The starting design is a helical minibinder of 63 residues that lays its first helix across strands and a helix of its target, the 16S rRNA (guanine(966)-N(2))-methyltransferase RsmD from Bacteriovoracales.

Target sequence: MAINILGGHAKGHALFVPPESITRPTSVMLRRKFFDAHQDLTNCLFVDLFAGSGAMGFEALSRGAKKVVLVDDHPKVLNVLKKNKIEISKKVDTEDLSIIKQKAQAYLKTSISYLESTSDEYDESFIFIDPPYELKDVYLECLKLLKESSFSGEIWIESDRQKGILEADLKKHSLTFSKVYKQGTSYIAKIAL

Starting binder sequence: MSIFEAHLAFLEWRDENGLDDLAESGNKEAYLAKAKAFYKEKFGDQFSDEEIEKFVEASYDDQ

Predicted structure:
């Protein structure tokens, strides 16, 4: 039922989760692998385009991220995100965490020029892409929008080698992995444009 | 405040004030008037009228 923050200023804080019929739970072990390599996000921007419970973004906030953006379009998910923001504010300042009601593709289309401008404001900017595994076209559309932009930060996906998008699928669009963390059949990968 | 942060503040305000409904109903002029008023009130000292027009026009097309 709950997802716990693994490190940082809110370590041990329990997040509410949306019903499993709406969102897939993120693997605790994959989240740990990613954040073990990104333990201090001071002066960084972290954008989660399919926020779900907000586990990735709230973890980033706990680890010092200067700005966190949680994007989702499902009303029940947005209510969970807002509740989690209120509860975690007892442990960390949430003024710099934004919850945005939009489809990920719409957010990218209308916000990409603003995201491009962040290279002068943040030491690093992260965009995290974790739609439902079966929606391979959603991965490709988001990555294509970013590839066609001048966004210079890090782009990361979570997917599954059995149910989701493969590196071979991405290579058809001149995209490849530059870093991969694996757990079971699931993975988190950094995309080289 | 950066332009990135101002845009995020607008998107949050837009959700809180139902501007998505105006865009979905095709009520573009009402949408633009409310969005311009927000930017002018909150960020008028930071952005020119011409910049605000561009921000507001771009935000309508995402619907």
């Amino acid at each position: 039922m709950a997802i716990n923050i693994l490190g940082g200023h809110a370590k041990g804080h329990a997040l509410f989760v949306p019903p499993e019929s709406i969102t897939r739970p993120t693997s605790v072990m994959l989240r740990r692998k990613f954040f073990d390599a990104h333990q201090d996000l001071t002066n960084c921007l972290f954008v989660d385009l399919f926020a779900g419970s907000g586990a990735m973004g709230f973890e980033a906030l706990s680890r010092g991220a200067k700005k966190v953006v949680l994007v989702d379009d499902h009303p029940k998910v947005l209510n969970v995100l807002k509740k989690n923001k209120i509860e975690i504010s007892k442990k960390v300042d949430t003024e710099d965490l934004s919850i945005i009601k939009q489809k990920a593709q719409a957010y990218l289309k209308t916000s990409i020029s603003y995201l491009e401008s962040t290279s002068d404001e943040y030491d690093e900017s992260f965009i995290f892409i974790d739609p439902p595994y079966e929606l391979k076209d959603v991965y490709l559309e988001c990555l294509k929008l970013l590839k066609e932009s001048s966004f210079s930060g890090e782009i990361w996906i979570e997917s599954d080698r059995q149910k989701g998008i493969l590196e071979a699928d991405l290579k058809k669009h001149s995209l490849t992995f530059s870093k991969v963390y694996k757990q079971g059949t699931s993975y988190i990968a950094k995309i080289a444009l | 405040m950066s332009i990135f942060e101002a845009h995020l503040a607008f998107l949050e305000w837009r959700d809180e004030n139902g501007l998505d409904d105006l865009a979905e109903s095709g009520n573009k002029e009402a949408y633009l008037a409310k969005a311009k008023a927000f930017y002018k009130e909150k960020f008028g000292d930071q952005f020119s009228d011409e910049e605000i027009e561009k921000f507001v026009e771009a935000s309508y097309d995402d619907q």

On helix 1 of the binder, Phe4 sits among target Leu45, Tyr114, Leu115, Thr118 and Tyr122, while Leu8 and Leu11 meet around target Ile100. Binder Asp15 forms a salt bridge with target Lys82, and Phe55, on helix 4, rests against target Tyr114. All structures and outcomes here are predictions from computation, untested by experiment. Each variant mutates the reference, the best binder so far, and is compared with it.

## Variant 1: positions 7 and 62

In p.His7Ser + p.Asp62Asn, the histidine being replaced lies against target Ser111 and Tyr114 and hydrogen-bonds to the serine; the aspartate, in the terminal loop, has no stable partner. The variant scores above the starting design and becomes the reference. Ser7 still touches Tyr114, while Asn62 meets target Ala106 and Lys109 and forms a backbone hydrogen bond with Gln102. The neutral amide may help the loop settle, although the effects of the two mutations cannot be separated.

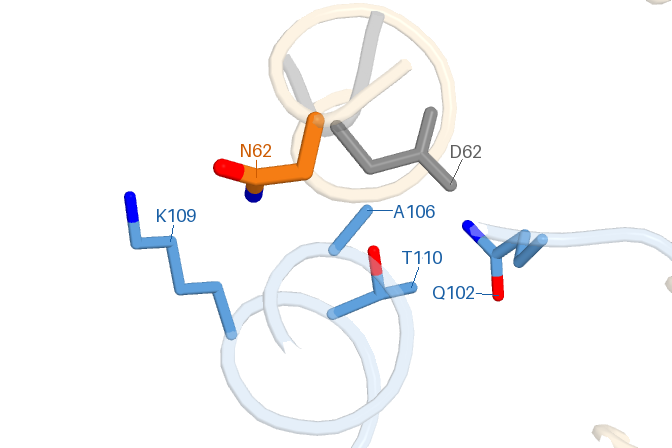
The site of p.Asp62Asn, with the old side chain gray, the new one orange, and target Gln102, Ala106, Lys109 and Thr110 blue. Throughout, dashed lines are the polar contacts of just the one model drawn; a bond that most other predictions lack is treated as absent in the text.

## Variant 2: position 4

The mutation p.Phe4Gly removes the ring lodged among target Leu45, Tyr114, Leu115, Thr118 and Tyr122. It ranks lower than the reference. Glycine only grazes Tyr114, which gains binder Leu8 but loses Ile3, Ser7 and Phe55. The ring probably both fills a hydrophobic pocket and positions its neighbours.

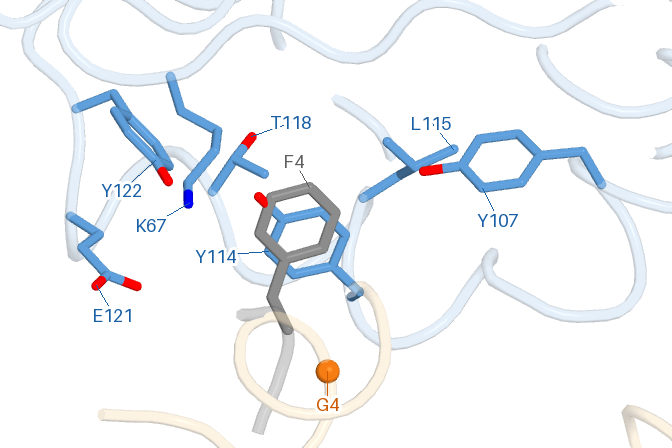
Binder p.Phe4Gly beside target Tyr114, Leu115, Thr118 and Tyr122.

## Variant 3: position 20

On helix 2, p.Asp20Thr replaces an aspartate paired with target Lys101. The result is roughly level with the reference, which is retained. Thr20 makes no lasting contact, suggesting that the salt bridge contributes little, as is common for ion pairs open to water.

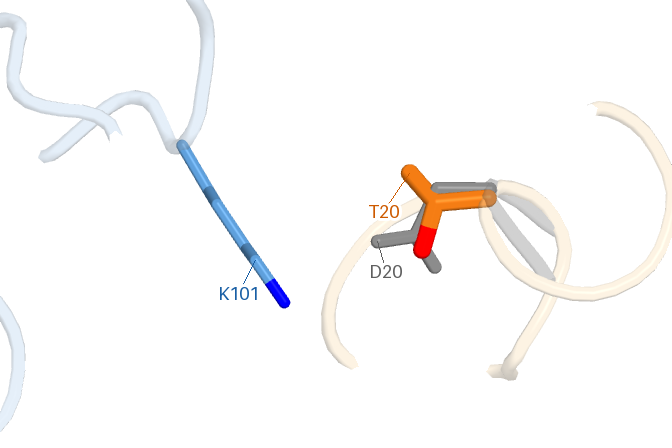
Binder p.Asp20Thr with target Lys101.

## Variant 4: position 55

With p.Phe55Val, a small branched side chain replaces the ring that lies against target Thr110 and Tyr114. This variant scores below the reference. Val55 touches Tyr114 and forms a backbone hydrogen bond with it, but misses Thr110, and binder Asn62 loses its bond to target Gln102. Valine is probably too short to cover the same surface.

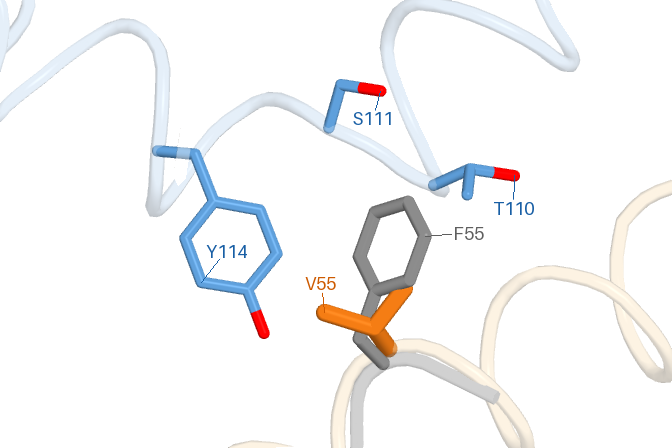
Binder p.Phe55Val facing target Thr110, Ser111 and Tyr114.

## Variant 5: positions 14 and 59

The pair p.Arg14Lys + p.Ser59Tyr alters marginal contacts: the arginine brushes target Lys101 and Gln102, and the serine Thr110. The design ranks lower. Lys14 only skims Lys101, Tyr59 rests on Thr110, and the bond from binder Asn62 to Gln102 disappears. Either the bulk of tyrosine or the loss of arginine could be responsible.

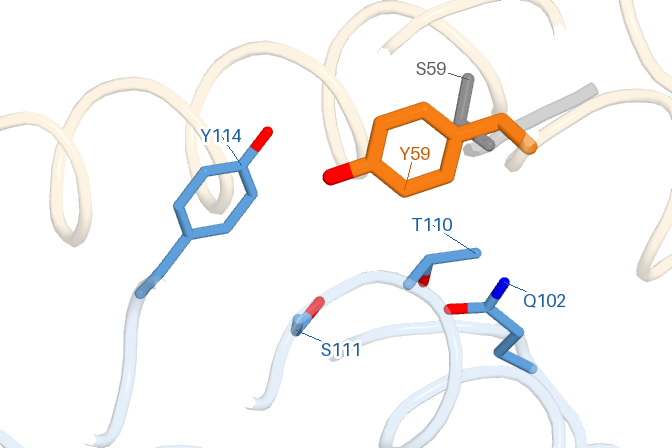
Binder p.Ser59Tyr near target Gln102, Thr110, Ser111 and Tyr114.

## Variant 6: positions 8 and 14

In p.Leu8Tyr + p.Arg14Tyr, tyrosines replace a leucine seated on target Lys67, Val69, Ser98 and Ile100 and the arginine bordering Lys101 and Gln102. The variant falls far below the reference, and its placement on the target is uncertain. Crowding at position 8 is plausible, but there are no reliable contacts to support this.

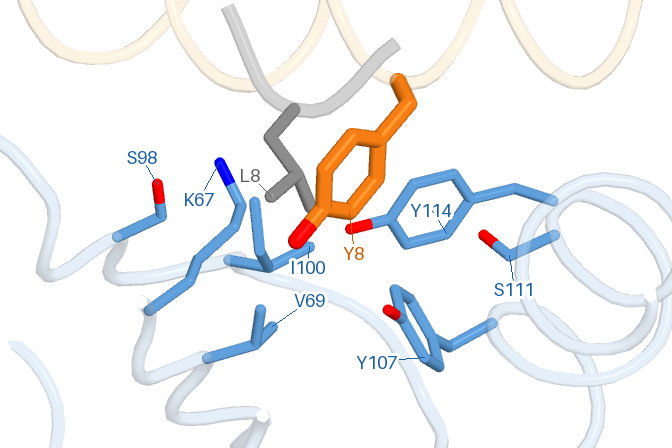
Binder p.Leu8Tyr with target Lys67, Val69, Ser98 and Ile100.

## Variant 7: position 59

The mutation p.Ser59Thr adds a methyl group to a helix 4 residue that scarcely reaches target Thr110. It ranks higher and is carried forward in the new reference. Thr59 now sits against Thr110, so the methyl probably closes a small gap. Binder Asn62 again loses its bond to target Gln102, which therefore appears dispensable.

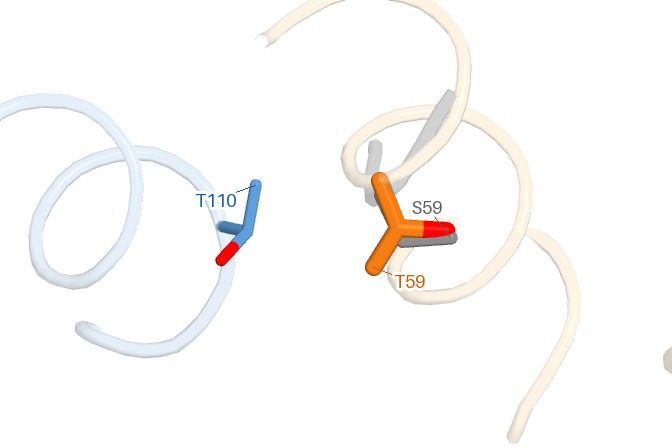
Binder p.Ser59Thr opposite target Thr110.

## Variant 8: positions 11 and 62

The combination p.Leu11Phe + p.Asn62Leu changes a leucine touching target Ile100 and Tyr107 and an asparagine touching Ala106, Lys109 and Thr110. It scores below the reference. Phe11 keeps the same partners, Leu62 loses Ala106, and hydrogen bonds rearrange along binder helix 1. The larger ring may displace that helix, or leucine may suit the loop less well.

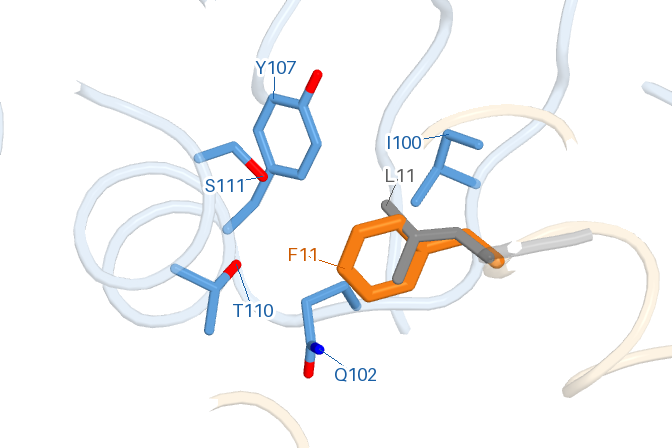
Binder p.Leu11Phe among target residues including Ile100 and Tyr107.

## Variant 9: position 46

A loop residue with no persistent target contact is shortened in p.Gln46Asn. The variant ranks lower. Asn46 is equally detached, yet binder Glu5 loses target Lys67 and Tyr122, and binder Glu51 loses its backbone hydrogen bond to target Tyr114. Contacts at the mutated site do not explain the result.

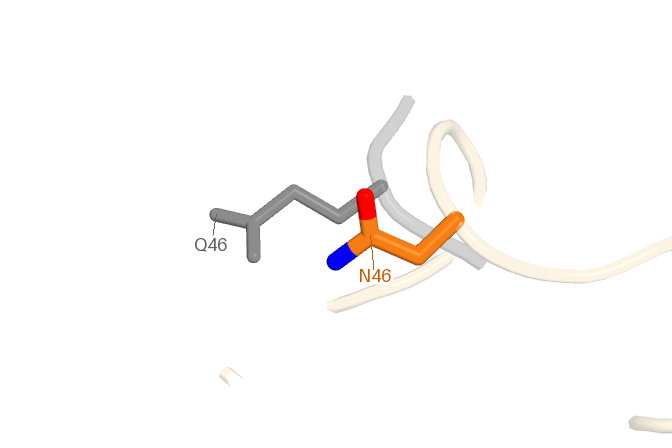
Binder p.Gln46Asn, with no target residue near enough to show.

## Variant 10: positions 8 and 12

Both mutations in p.Leu8Met + p.Glu12Asn face the target's strands, where the leucine covers Lys67, Val69, Ser98 and Ile100, and the glutamate touches Ser98 and hydrogen-bonds to the Ile99 backbone. The design ranks far lower, and no dependable binding arrangement is predicted. Changing adjacent helical turns together may undermine this part of the interface, though neither mutation can be singled out.

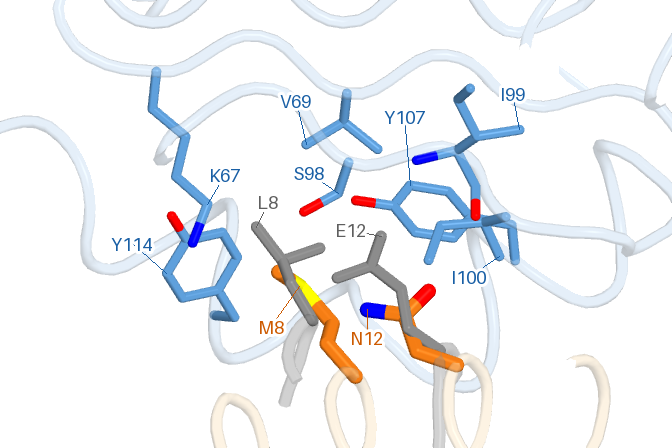
Binder p.Leu8Met + p.Glu12Asn with target Lys67, Val69, Ser98, Ile99 and Ile100.

## Variant 11: positions 7 and 62

In p.Ser7Phe + p.Asn62Asp, a ring replaces the serine beside target Tyr114, and the asparagine on target Ala106, Lys109 and Thr110 reverts to aspartate. This scores far below the reference. Phe7 reaches target Thr110, Ser111 and Tyr114, while binder Phe4 loses target Tyr122. Asp62 keeps Thr110 and hydrogen-bonds to target Gln102, but leaves Ala106 and Lys109. Together with variant 1, this suggests a cost for bulk at position 7, charge at position 62, or both.

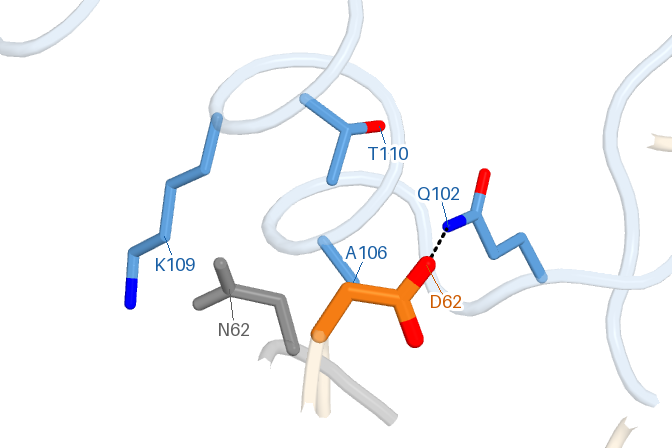
Binder p.Asn62Asp beside target Gln102, Ala106, Lys109 and Thr110.

## Variant 12: position 60

The mutation p.Tyr60Trp enlarges a helix 4 residue that has no regular contact with the target. The resulting design ranks far lower. Trp60 makes none either, but binder Glu5, Glu51 and Ala58 lose their respective interactions with target Tyr122, Tyr114 and Thr110. The cause may be indirect, with the indole disturbing the binder's own packing.

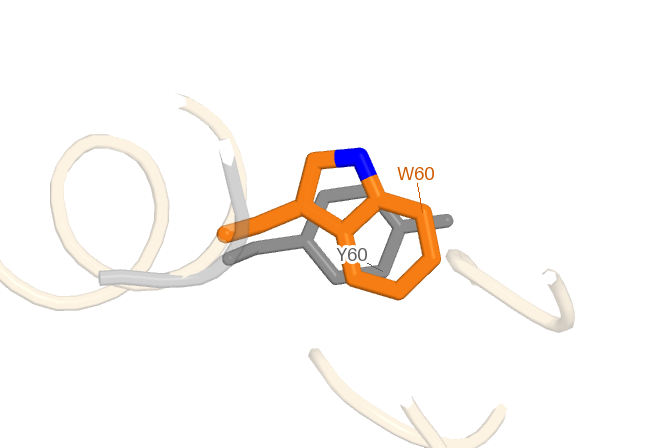
Binder p.Tyr60Trp, too distant from the target for any of its residues to appear.

## Variant 13: positions 20 and 55

With p.Asp20Tyr + p.Phe55Asn, the binder exchanges both the aspartate paired with target Lys101 and the ring on target Thr110 and Tyr114. It scores far below the reference. Tyr20 leans on Lys101, and Asn55 touches and hydrogen-bonds to Tyr114 without reaching Thr110. Since the salt bridge seemed expendable in variant 3, loss of the ring is the likelier cause, although Tyr20 may contribute.

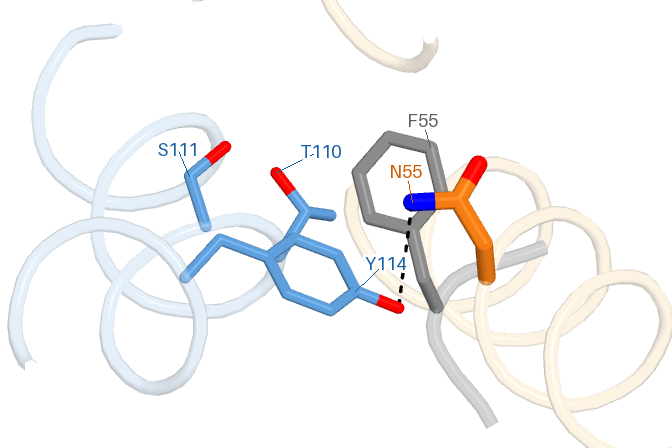
Binder p.Phe55Asn near target Thr110, Ser111 and Tyr114.

## Variant 14: position 5

The mutation p.Glu5Asp shortens a glutamate that touches target Lys67, hydrogen-bonds to Tyr122 and lies near the like-charged Glu121. It ranks lower than the reference. Asp5 forms a salt bridge with Lys67, but stays near Glu121 and gives up Tyr122. Binder Phe4 also loses Tyr122, and Phe55 loses target Thr110, so the shorter side chain may pull the binder out of position.

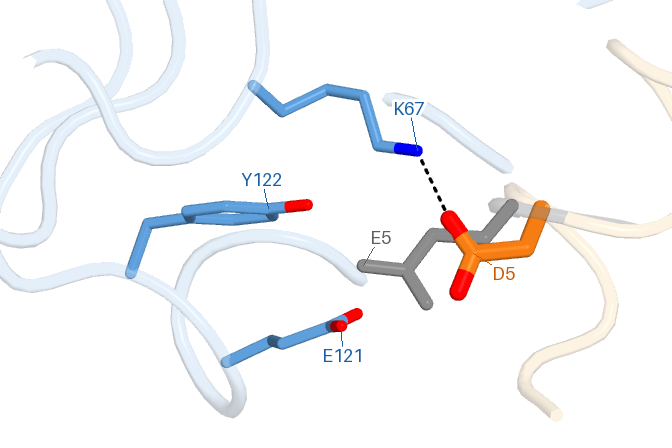
Binder p.Glu5Asp with target Lys67, Glu121 and Tyr122.

## Variant 15: positions 12 and 52

The pair p.Glu12Asn + p.Ile52Met replaces the glutamate engaging target Ser98 and the Ile99 backbone, and an isoleucine just within reach of target Tyr114. The variant scores below the reference. Asn12 merely brushes target Ile99 and Ile100, and Met52 has no stable contact. Asparagine may be too short to keep the hydrogen bond, though methionine could also matter. The steeper fall in variant 10, which shares Asn12, hints that changing Leu8 carries its own cost.

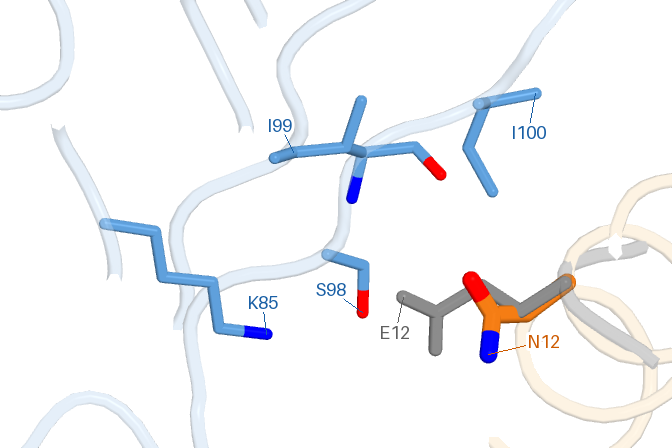
Binder p.Glu12Asn facing target Lys85, Ser98, Ile99 and Ile100.

## Variant 16: positions 3 and 55

In p.Ile3Val + p.Phe55Trp, both original residues touch target Tyr114, and the phenylalanine also meets Thr110. The design ranks far lower. Val3 and Trp55 retain Tyr114, but Trp55 misses Thr110, and binder Glu5 and Glu12 lose their hydrogen bonds to the target. Shape, rather than size alone, may matter at position 55, although the trimmed residue at position 3 could share the blame.

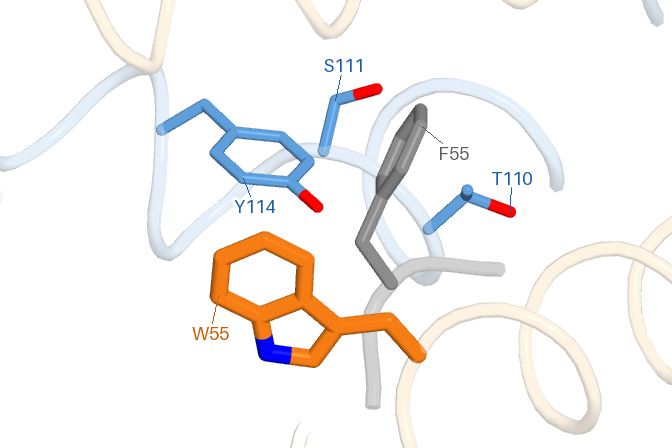
Binder p.Phe55Trp against target Thr110, Ser111 and Tyr114.

## What the predictions favor

The best design overall is variant 7, which carries p.His7Ser + p.Ser59Thr + p.Asp62Asn. It ranks far higher than the starting design, and its interface is predicted with confidence.

Final binder sequence: MSIFEASLAFLEWRDENGLDDLAESGNKEAYLAKAKAFYKEKFGDQFSDEEIEKFVEATYDNQ

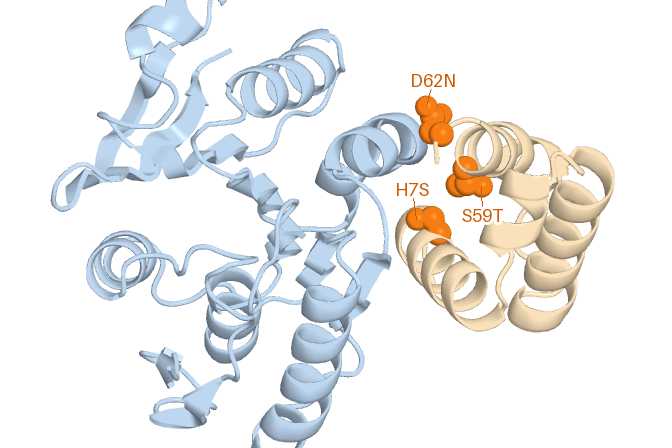
The final complex, with the target pale blue, the binder pale orange and the side chains that differ from the start as orange spheres.

The predictions favor a binder whose first helix presents closely fitted hydrophobic side chains: Phe4 in the pocket around target Leu45 and Leu115, and Leu8 and Leu11 around target Ile100. Beside them, glutamates at binder positions 5 and 12 have the length to hydrogen-bond to target Tyr122 and the Ile99 backbone. Along the target helix bearing Thr110 and Tyr114, the preferred binder residues are phenylalanine at 55 and a compact threonine at 59, with a small Ser7 and a neutral Asn62 favored as a pair.

The same predictions argue against removing the ring at position 4, shortening the glutamates or replacing Phe55 and, on the evidence of paired mutations only, against changing Leu8 or Leu11. The salt bridge from binder Asp20 appears optional, whereas Gln46 and Tyr60 are best retained even though neither steadily touches the target.